# Antibody variants against a RimJ/RimL family N-acetyltransferase

The target was a RimJ/RimL family protein N-acetyltransferase from Sphingomonadales.

Target sequence (residues cited without a prefix): MTKDDSLGLLVTLRDGDLTLEPLREEHRAALKAVCAEDQNIWEMYALSYAPDAFDDSFYKLLTNPARLPFAAVSGGEIAGVTAWIDANPRWLSAEIGNTYLSPRFRQNKVNGRMKRLLIAHGFACGLKRIQLCVDTRNERSQAACRKIGATLEGVLRNHMITWTGYLRDSAVFSIVERDRERLGY

Starting antibody Fv (heavy chain H: and light chain L:, each numbered sequentially): VH: QVQLVQSGAEVKKPGASVKVSCKGSGYTFKHYNIHWVRQAPGQRLEWIGEIDNYDLYPYYNQKFKGRVTLTVDISASTAYMELSSLRSEDTAVYYCARSGSDDVDLNPMDVWGQGTLVTVSS VL: DVVMTQSPLSLPVTPGEPASISCRSSQSLSDGFGLNYLNWYLQKPGQSPQLLIYGASNRASGVPDRFSGSGSGTDFTLKISRVEAEDVGVYYCMQDFHLPPTFGQGTKVEIK

Computed backbone of the complex, before any changes:
């Protein structure tokens, strides 16, 4: 299961004590323990990382050719996960998603810094479009997308079926190449 | 109008507890964090902690850990700070303030409550 | 804890004159993308603090353009180009990059 990454999107990224490392099997145990600390949020996620679903979801993330996943490491500890989704070297586009950061590790602006690491790197690799798809029920994530300067493009009706069986609408946000100077990329 | 309204002044004896409320209006309460900050007479502002209203996860200044509990009632759009084992040094004005979530880079405390005076005396 | 040191601690001013307040942090407040996590607050007499500047240089909504912030890393400055009577109060710098967030001692600005 070799993943195609001709753009070089899946590499180690650093900002101070924050590191995004390509996801590996040795990250599993620590990430499972971290995800087990948070029980209430998984309804809004496309996949659950709760203890009874974690190993299946981790396996899917590692092995899915449409995902280029990272472990987030903060202060030397595994803190969460994020990924490039559906990277397309012909169209020079990708999505940032599959993002989870344990509440214990959200301080020092880690979530915002993580997104900026990915966005800066994606444009440095030649991406023309970076998108985020957010459950329309998740008002917090939609507000966060607006605050980083992403543009709401619309809502995909019946976009996916989540792990709970919920038929989800998704708000589609994007940052494109012409936004780079305005946003400081 | 975005507003945070706090409960009224409290007078307590050493060893007691106090619970201060902070009600938000004019915005979607669960999208924002609530911070608690105090100011003793003649002293600088001191951060006590914050709570993420979405996942209800509290963060504490280690100075107060073990004595402070932050909670939120989302249905009432109200945050609470409870400080136990009060001492005379805890006499201060206690403020709540909102910020954006951890999901954004720049998330300052942009709206503050009016403050609640807590006086601890024998 | 990150120590925030303000100078001066007392700043008597004549209306219409400029004023400048310095804030120094014991650790860098910059991330790897050039953002500076330094905020300025004004506490007017008898009021709660109000946000003036965030991210070192961004004015909060409704703040007059006579207020400006600058600086990076460990050294920051708040300037008032022409002090008005309504600007009296105590000014605080505050960092929200390192845990716990910490405030400076305050600078009391008052009319001569």

All structures and binding changes described here were computed predictions, not measurements.

## Trial 1. H:S101D

In the third heavy-chain loop, H:Ser101, which rested against Arg140, became aspartate. The result was a predicted gain, and the variant became the working design. The aspartate formed salt bridges with Arg140 and Lys147, suggesting that a negative charge suited this basic patch.

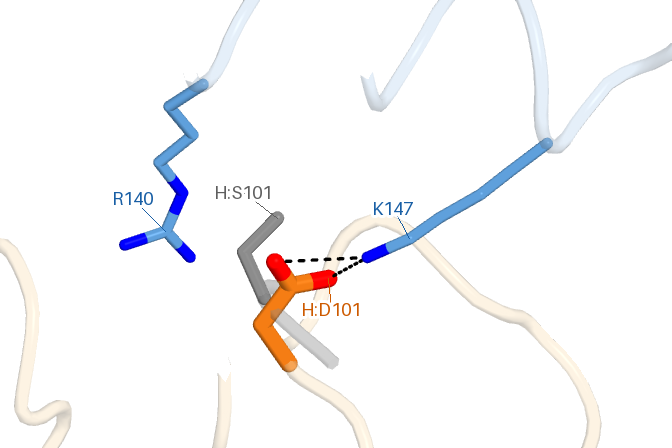
H:S101D with Arg140 and Lys147, showing the old side chain in gray, the new one in orange and target residues in blue. In every panel, a dashed line is a polar contact in that particular model; some don't hold up in repeat predictions, and the text doesn't count them.

## Trial 2. H:Y57W and L:L35W

Tryptophan replaced both H:Tyr57, which lay against Pro103 and Arg104, and L:Leu35, which grazed Arg116. Predicted binding was essentially unchanged, and the working design was kept. H:Trp57 touched only Pro103, while L:Trp35 settled against Arg116. That closer contact may have been offset by lost salt bridges elsewhere, including the one between H:Asp101 and Lys147.

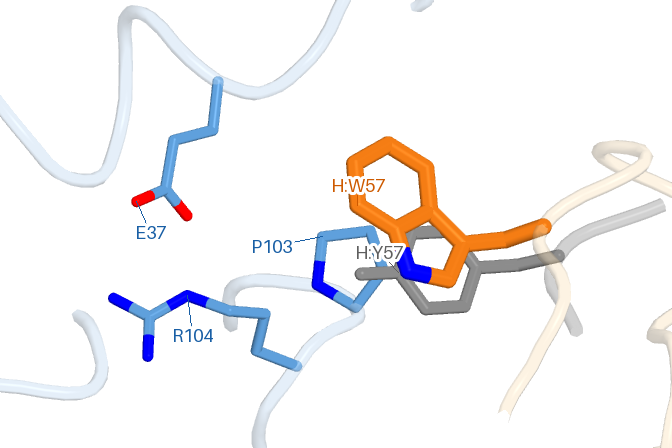
H:Y57W with Glu37, Pro103 and Arg104.

## Trial 3. H:D55E, H:Y57R and H:D101S

These mutations altered H:Asp55, paired with Arg106; H:Tyr57, beside Pro103 and Arg104; and H:Asp101, paired with Arg140 and Lys147. The set was predicted to be tolerated but was not adopted. H:Glu55 kept the Arg106 bridge, and H:Arg57 paired with Asp38 while approaching the like-charged Arg106. H:Ser101 only skimmed its basic neighbors, so gains and losses may have cancelled.

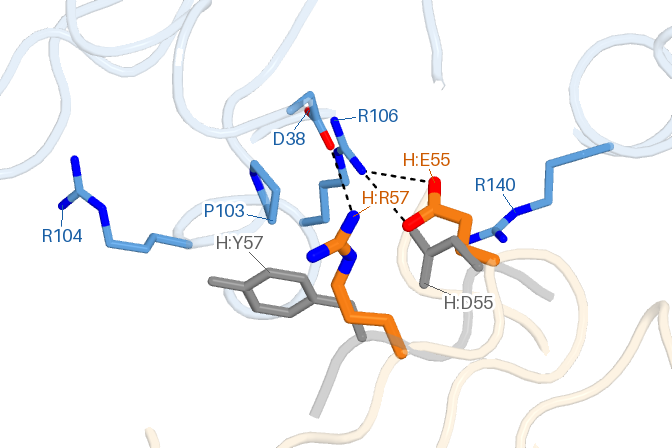
H:Y57R and H:D55E with Asp38, Pro103, Arg104, Arg106 and Arg140.

## Trial 4. H:G100E and L:P101R

Neither H:Gly100 nor L:Pro101, each in its chain's third loop, had a consistent target contact. The double mutant was expected to be a stronger binder and became the working design. H:Glu100 bridged to Lys147, which H:Asp101 released. L:Arg101 hydrogen-bonded to the Gln107 backbone, although it lay near the positive Lys109. Either mutation could have supplied the benefit.

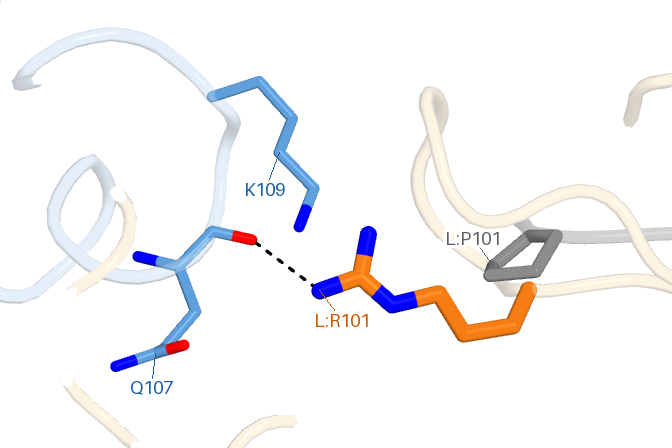
L:P101R with Gln107 and Lys109.

## Trial 5. H:E100W, H:D103S and L:D96Y

Three acidic residues were replaced. H:Glu100 had paired with Lys147, and both H:Asp103 and L:Asp96 with Lys109; H:Asp103 had also hydrogen-bonded to the backbone from Asn108 to Val110. The combination was predicted to be damaging and was dropped. H:Trp100 found no lasting partner, H:Ser103 made only marginal contact, and L:Tyr96 touched Lys109 without balancing its charge. Lost charge pairing was the likely cause, though no single mutation could be blamed.

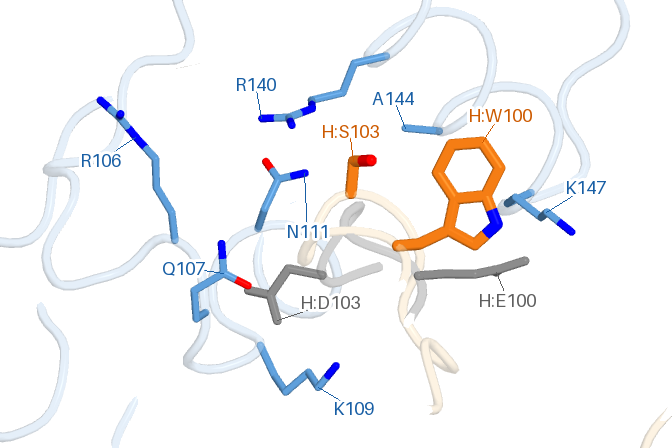
H:D103S and H:E100W with target residues including Lys109, Asn111, Arg140 and Lys147.

## Trial 6. H:D55I, H:V104T and L:L29V

Before mutation, H:Asp55 bridged to Arg106, H:Val104 sat among Gly112, Ala144, Lys147 and Ile148, and L:Leu29 had no regular contact. No clear change in binding was predicted, so the working design stood. H:Ile55 leaned on Pro103, H:Thr104 added a hydrogen bond to Asn111, and L:Val29 stayed off the target. The new contacts perhaps compensated for the lost salt bridge.

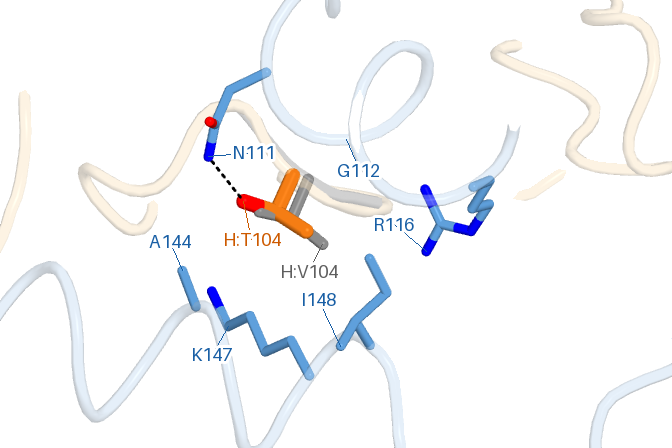
H:V104T with Asn111, Gly112, Arg116, Ala144, Lys147 and Ile148.

## Trial 7. H:Y54S, L:G32Q and L:L99D

This trial changed H:Tyr54, which lay against Arg140; L:Gly32, whose backbone hydrogen-bonded to Asp15; and L:Leu99, which brushed Gln107 and Asn108. A large predicted loss followed, and the variant was discarded. H:Ser54 hydrogen-bonded to Arg140, L:Gln32 kept the Asp15 bond and reached the Arg14 backbone, and L:Asp99 remained peripheral. Lost aromatic packing may have mattered: besides the removal of the tyrosine ring, L:Phe33 parted from Asp15 and L:Phe97 from Lys109.

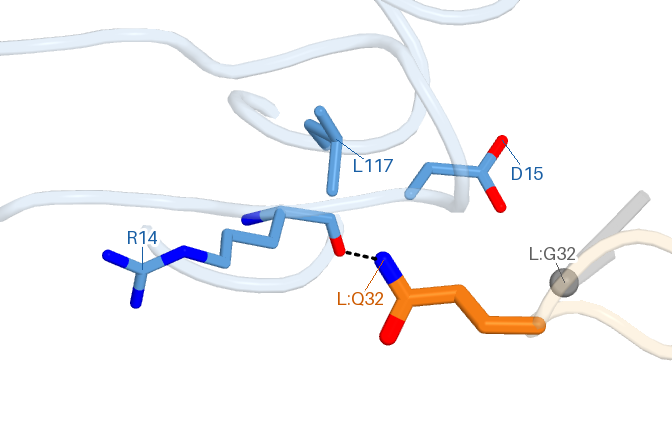
L:G32Q with Arg14, Asp15 and Leu117.

## Trial 8. H:D101S

H:Asp101, then salt-bridged to Arg140 and bonded through its backbone to Gln107, was returned to serine. This variant was expected to be a weaker binder, so the aspartate stayed. Serine scarcely reached Arg140, supporting the inference that the carboxylate was useful here.

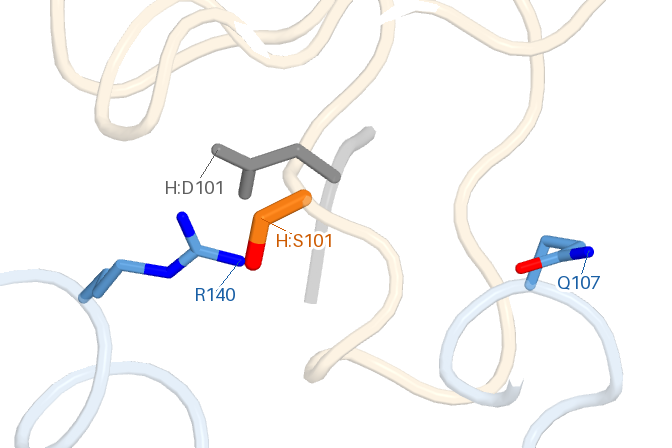
H:D101S with Gln107 and Arg140.

## Trial 9. L:R101S

Serine replaced L:Arg101, which bonded to the Gln107 backbone near Lys109. The mutation was predicted to be tolerated but was not carried forward. Serine made no persistent contact, while H:Glu50 regained a hydrogen bond to Gln107. The arginine thus seemed dispensable, and the predicted gain in trial 4 may have come from H:Glu100 or from removing the proline.

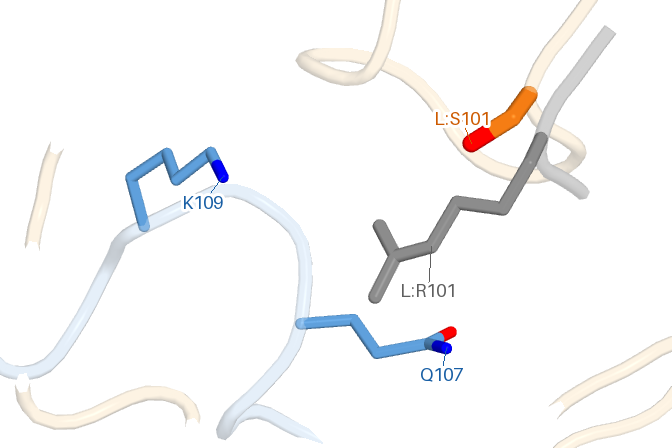
L:R101S with Gln107 and Lys109.

## Trial 10. H:D102Y

H:Asp102, a salt-bridge partner of Lys147, became tyrosine. Predicted binding held level, leaving the working design unchanged. The tyrosine lay against Arg106, and H:Asp101 picked up Lys147, suggesting that neighboring acids could cover for one another.

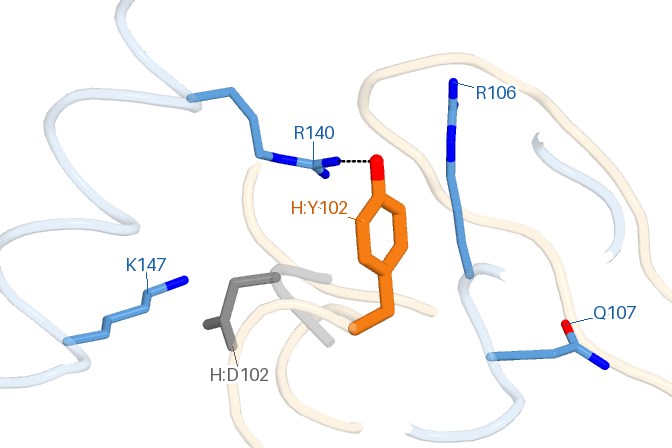
H:D102Y with Arg106, Gln107, Arg140 and Lys147.

## Trial 11. H:H31K

In the first heavy-chain loop, lysine replaced H:His31, which made glancing contact with Glu139. Neither gain nor loss was predicted, and histidine was retained. The lysine was equally peripheral, apparently unable to exploit the opposite charge.

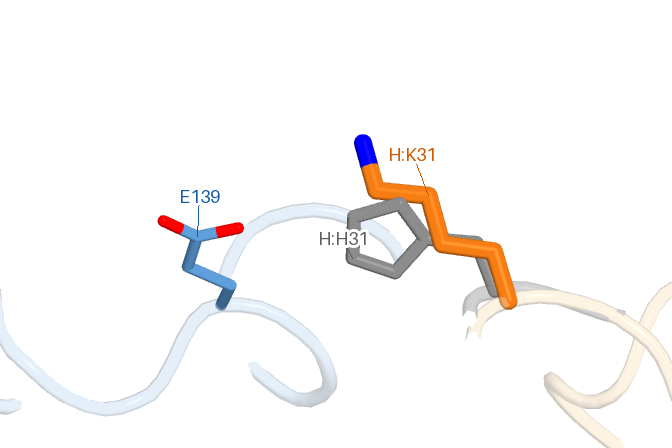
H:H31K with Glu139.

## Trial 12. H:D55E

H:Asp55, paired with Arg106, was lengthened to glutamate. The variant was expected to bind about as well and was not adopted. The salt bridge persisted, so the extra reach seemed to add nothing.

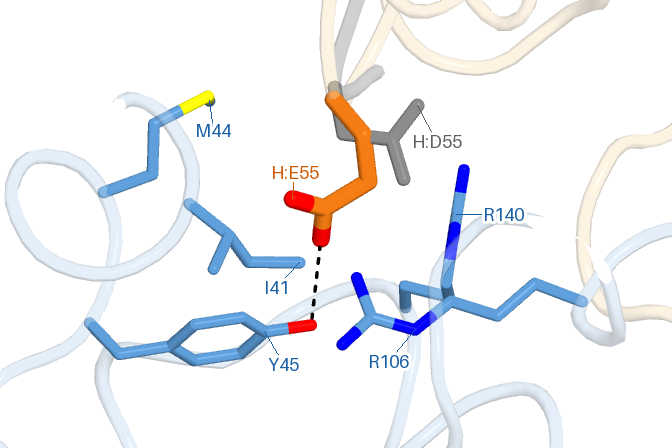
H:D55E with Ile41, Met44, Tyr45, Arg106 and Arg140.

## Trial 13. H:D55I, L:L29V and L:L99S

Of the residues replaced, H:Asp55 paired with Arg106, L:Leu29 lacked a stable contact, and L:Leu99 lightly touched Gln107 and Asn108. The set was predicted to be advantageous and became the working design. H:Ile55 met Pro103, L:Val29 remained out of contact, and both L:Ser99 and H:Glu50 hydrogen-bonded to Gln107. The first two mutations had also appeared in the neutral trial 6, which hinted that a small polar residue beside Gln107 helped, but L:L99S was never tested alone.

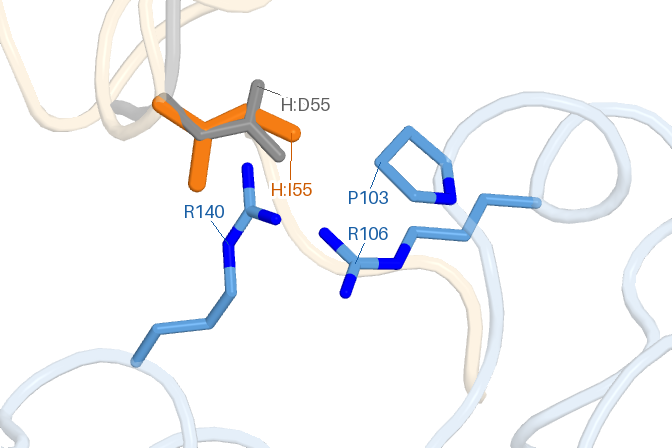
H:D55I with Pro103, Arg106 and Arg140.

## Trial 14. H:Y54D and L:D31M

Before these mutations, H:Tyr54 rested on Arg140 and hydrogen-bonded to the Glu139 backbone, while L:Asp31 touched Arg113 near the like-charged Asp15. The pair brought a predicted loss and was set aside. H:Asp54 formed a salt bridge with Arg140, and L:Met31 kept the Arg113 contact without the repulsion. These seemingly favorable changes may not have repaid the loss of the tyrosine's contacts, although the light-chain mutation could also have been responsible.

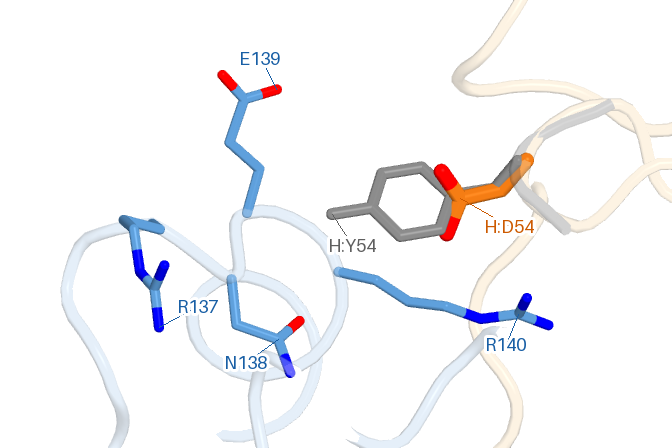
H:Y54D with Arg137, Asn138, Glu139 and Arg140.

## Trial 15. H:D101S and H:V104T

Serine replaced H:Asp101, paired with Arg140, and threonine replaced H:Val104, nestled against Asn111, Gly112 and Ala144. Together they were predicted to be tolerated, and the working design stood. Threonine preserved the valine's contacts, whereas serine hardly engaged Arg140. The contacts did not explain why losing the aspartate carried a predicted cost in trial 8 but not here.

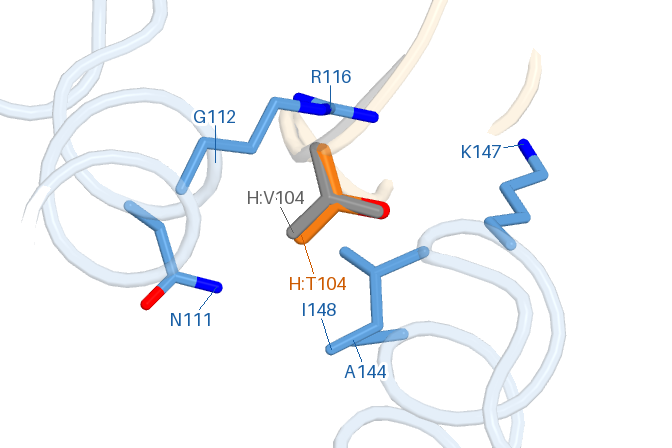
H:V104T with target residues including Asn111, Gly112, Arg116 and Ala144.

## Trial 16. H:V104S

H:Val104, which touched Asn111, Gly112 and Ala144 and bonded through its backbone to Arg116, was reduced to serine. Predicted binding was similar, and valine was kept. The serine hydrogen-bonded to Lys147, H:Asp101 also engaged that lysine, and H:Asp102 switched to Lys109. The loop appeared to absorb the change by exchanging partners.

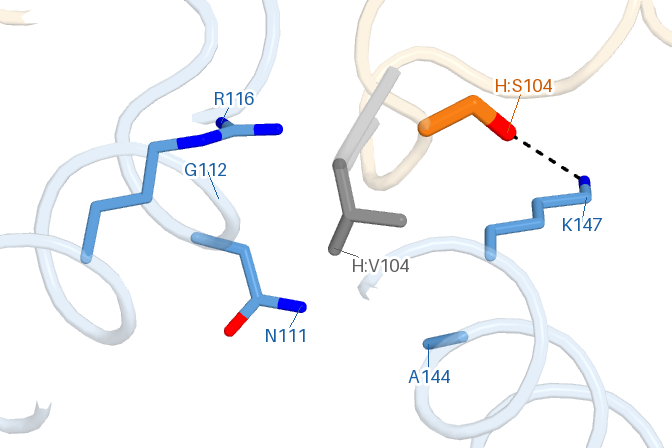
H:V104S with Asn111, Gly112, Arg116, Ala144 and Lys147.

## Trial 17. H:Y54R and L:D31H

Arginine replaced H:Tyr54, beside Glu139 and Arg140, and histidine replaced L:Asp31, beside Arg113 and Asp15. The variant was expected to be a weaker binder and was not retained. H:Arg54 bridged to Glu139 but placed positive charge next to Arg140. L:His31 still touched Arg113, while L:Asp96 lost its bridge to Lys109. Both the repulsion and the lost bridge may have contributed.

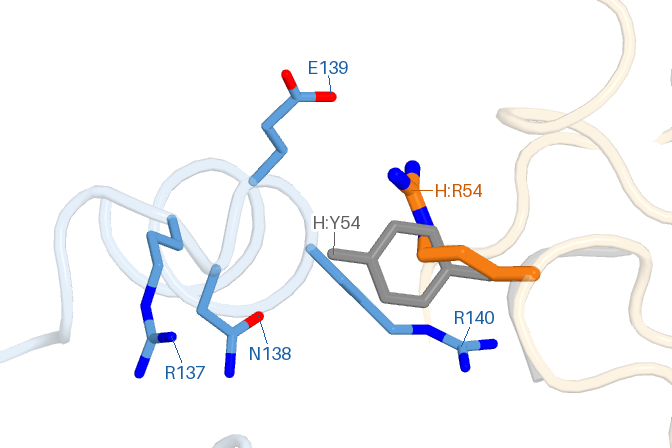
H:Y54R with Arg137, Asn138, Glu139 and Arg140.

## The final design and what the predictions favored

The best design came from trial 13 and carried H:D55I, H:G100E, H:S101D, L:L29V, L:L99S and L:P101R. It was expected to be a much stronger binder than the start, and its interface was modelled with confidence.

Final sequence: VH: QVQLVQSGAEVKKPGASVKVSCKGSGYTFKHYNIHWVRQAPGQRLEWIGEIDNYILYPYYNQKFKGRVTLTVDISASTAYMELSSLRSEDTAVYYCARSEDDDVDLNPMDVWGQGTLVTVSS VL: DVVMTQSPLSLPVTPGEPASISCRSSQSVSDGFGLNYLNWYLQKPGQSPQLLIYGASNRASGVPDRFSGSGSGTDFTLKISRVEAEDVGVYYCMQDFHSPRTFGQGTKVEIK

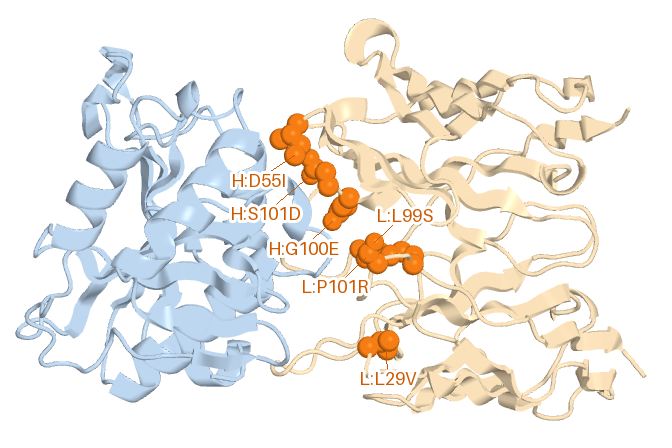
The final complex, with the target in pale blue, the binder in pale orange and side chains that differ from the start as orange spheres.

The predictions favored an acidic third heavy-chain loop against this largely basic surface, with H:Glu100 facing Lys147, H:Asp101 facing Arg140 and H:Asp103 bonding to Asn111. The evidence was most direct for H:Asp101, although its removal was tolerated in some combinations. Around this core, the preferred design placed an acid at L:Asp96 for Lys109 and hydrogen-bonding side chains at H:Glu50 and L:Ser99 for Gln107. Aromatic residues supplied packing: H:Tyr54 on Arg140, H:Tyr59 on Pro103 and Gln107, L:Phe33 on Asp15, Arg116 and Leu117, and L:Phe97 on Lys109 and Arg113.

Single substitutions at H:31, H:55, H:102, H:104 and L:101 were predicted to be tolerated. The predictions argued against stripping several acids from the core at once. They also disfavored every variant lacking H:Tyr54, even those offering a new salt bridge, so keeping that ring was the safer choice, with the caveat that it was never mutated alone.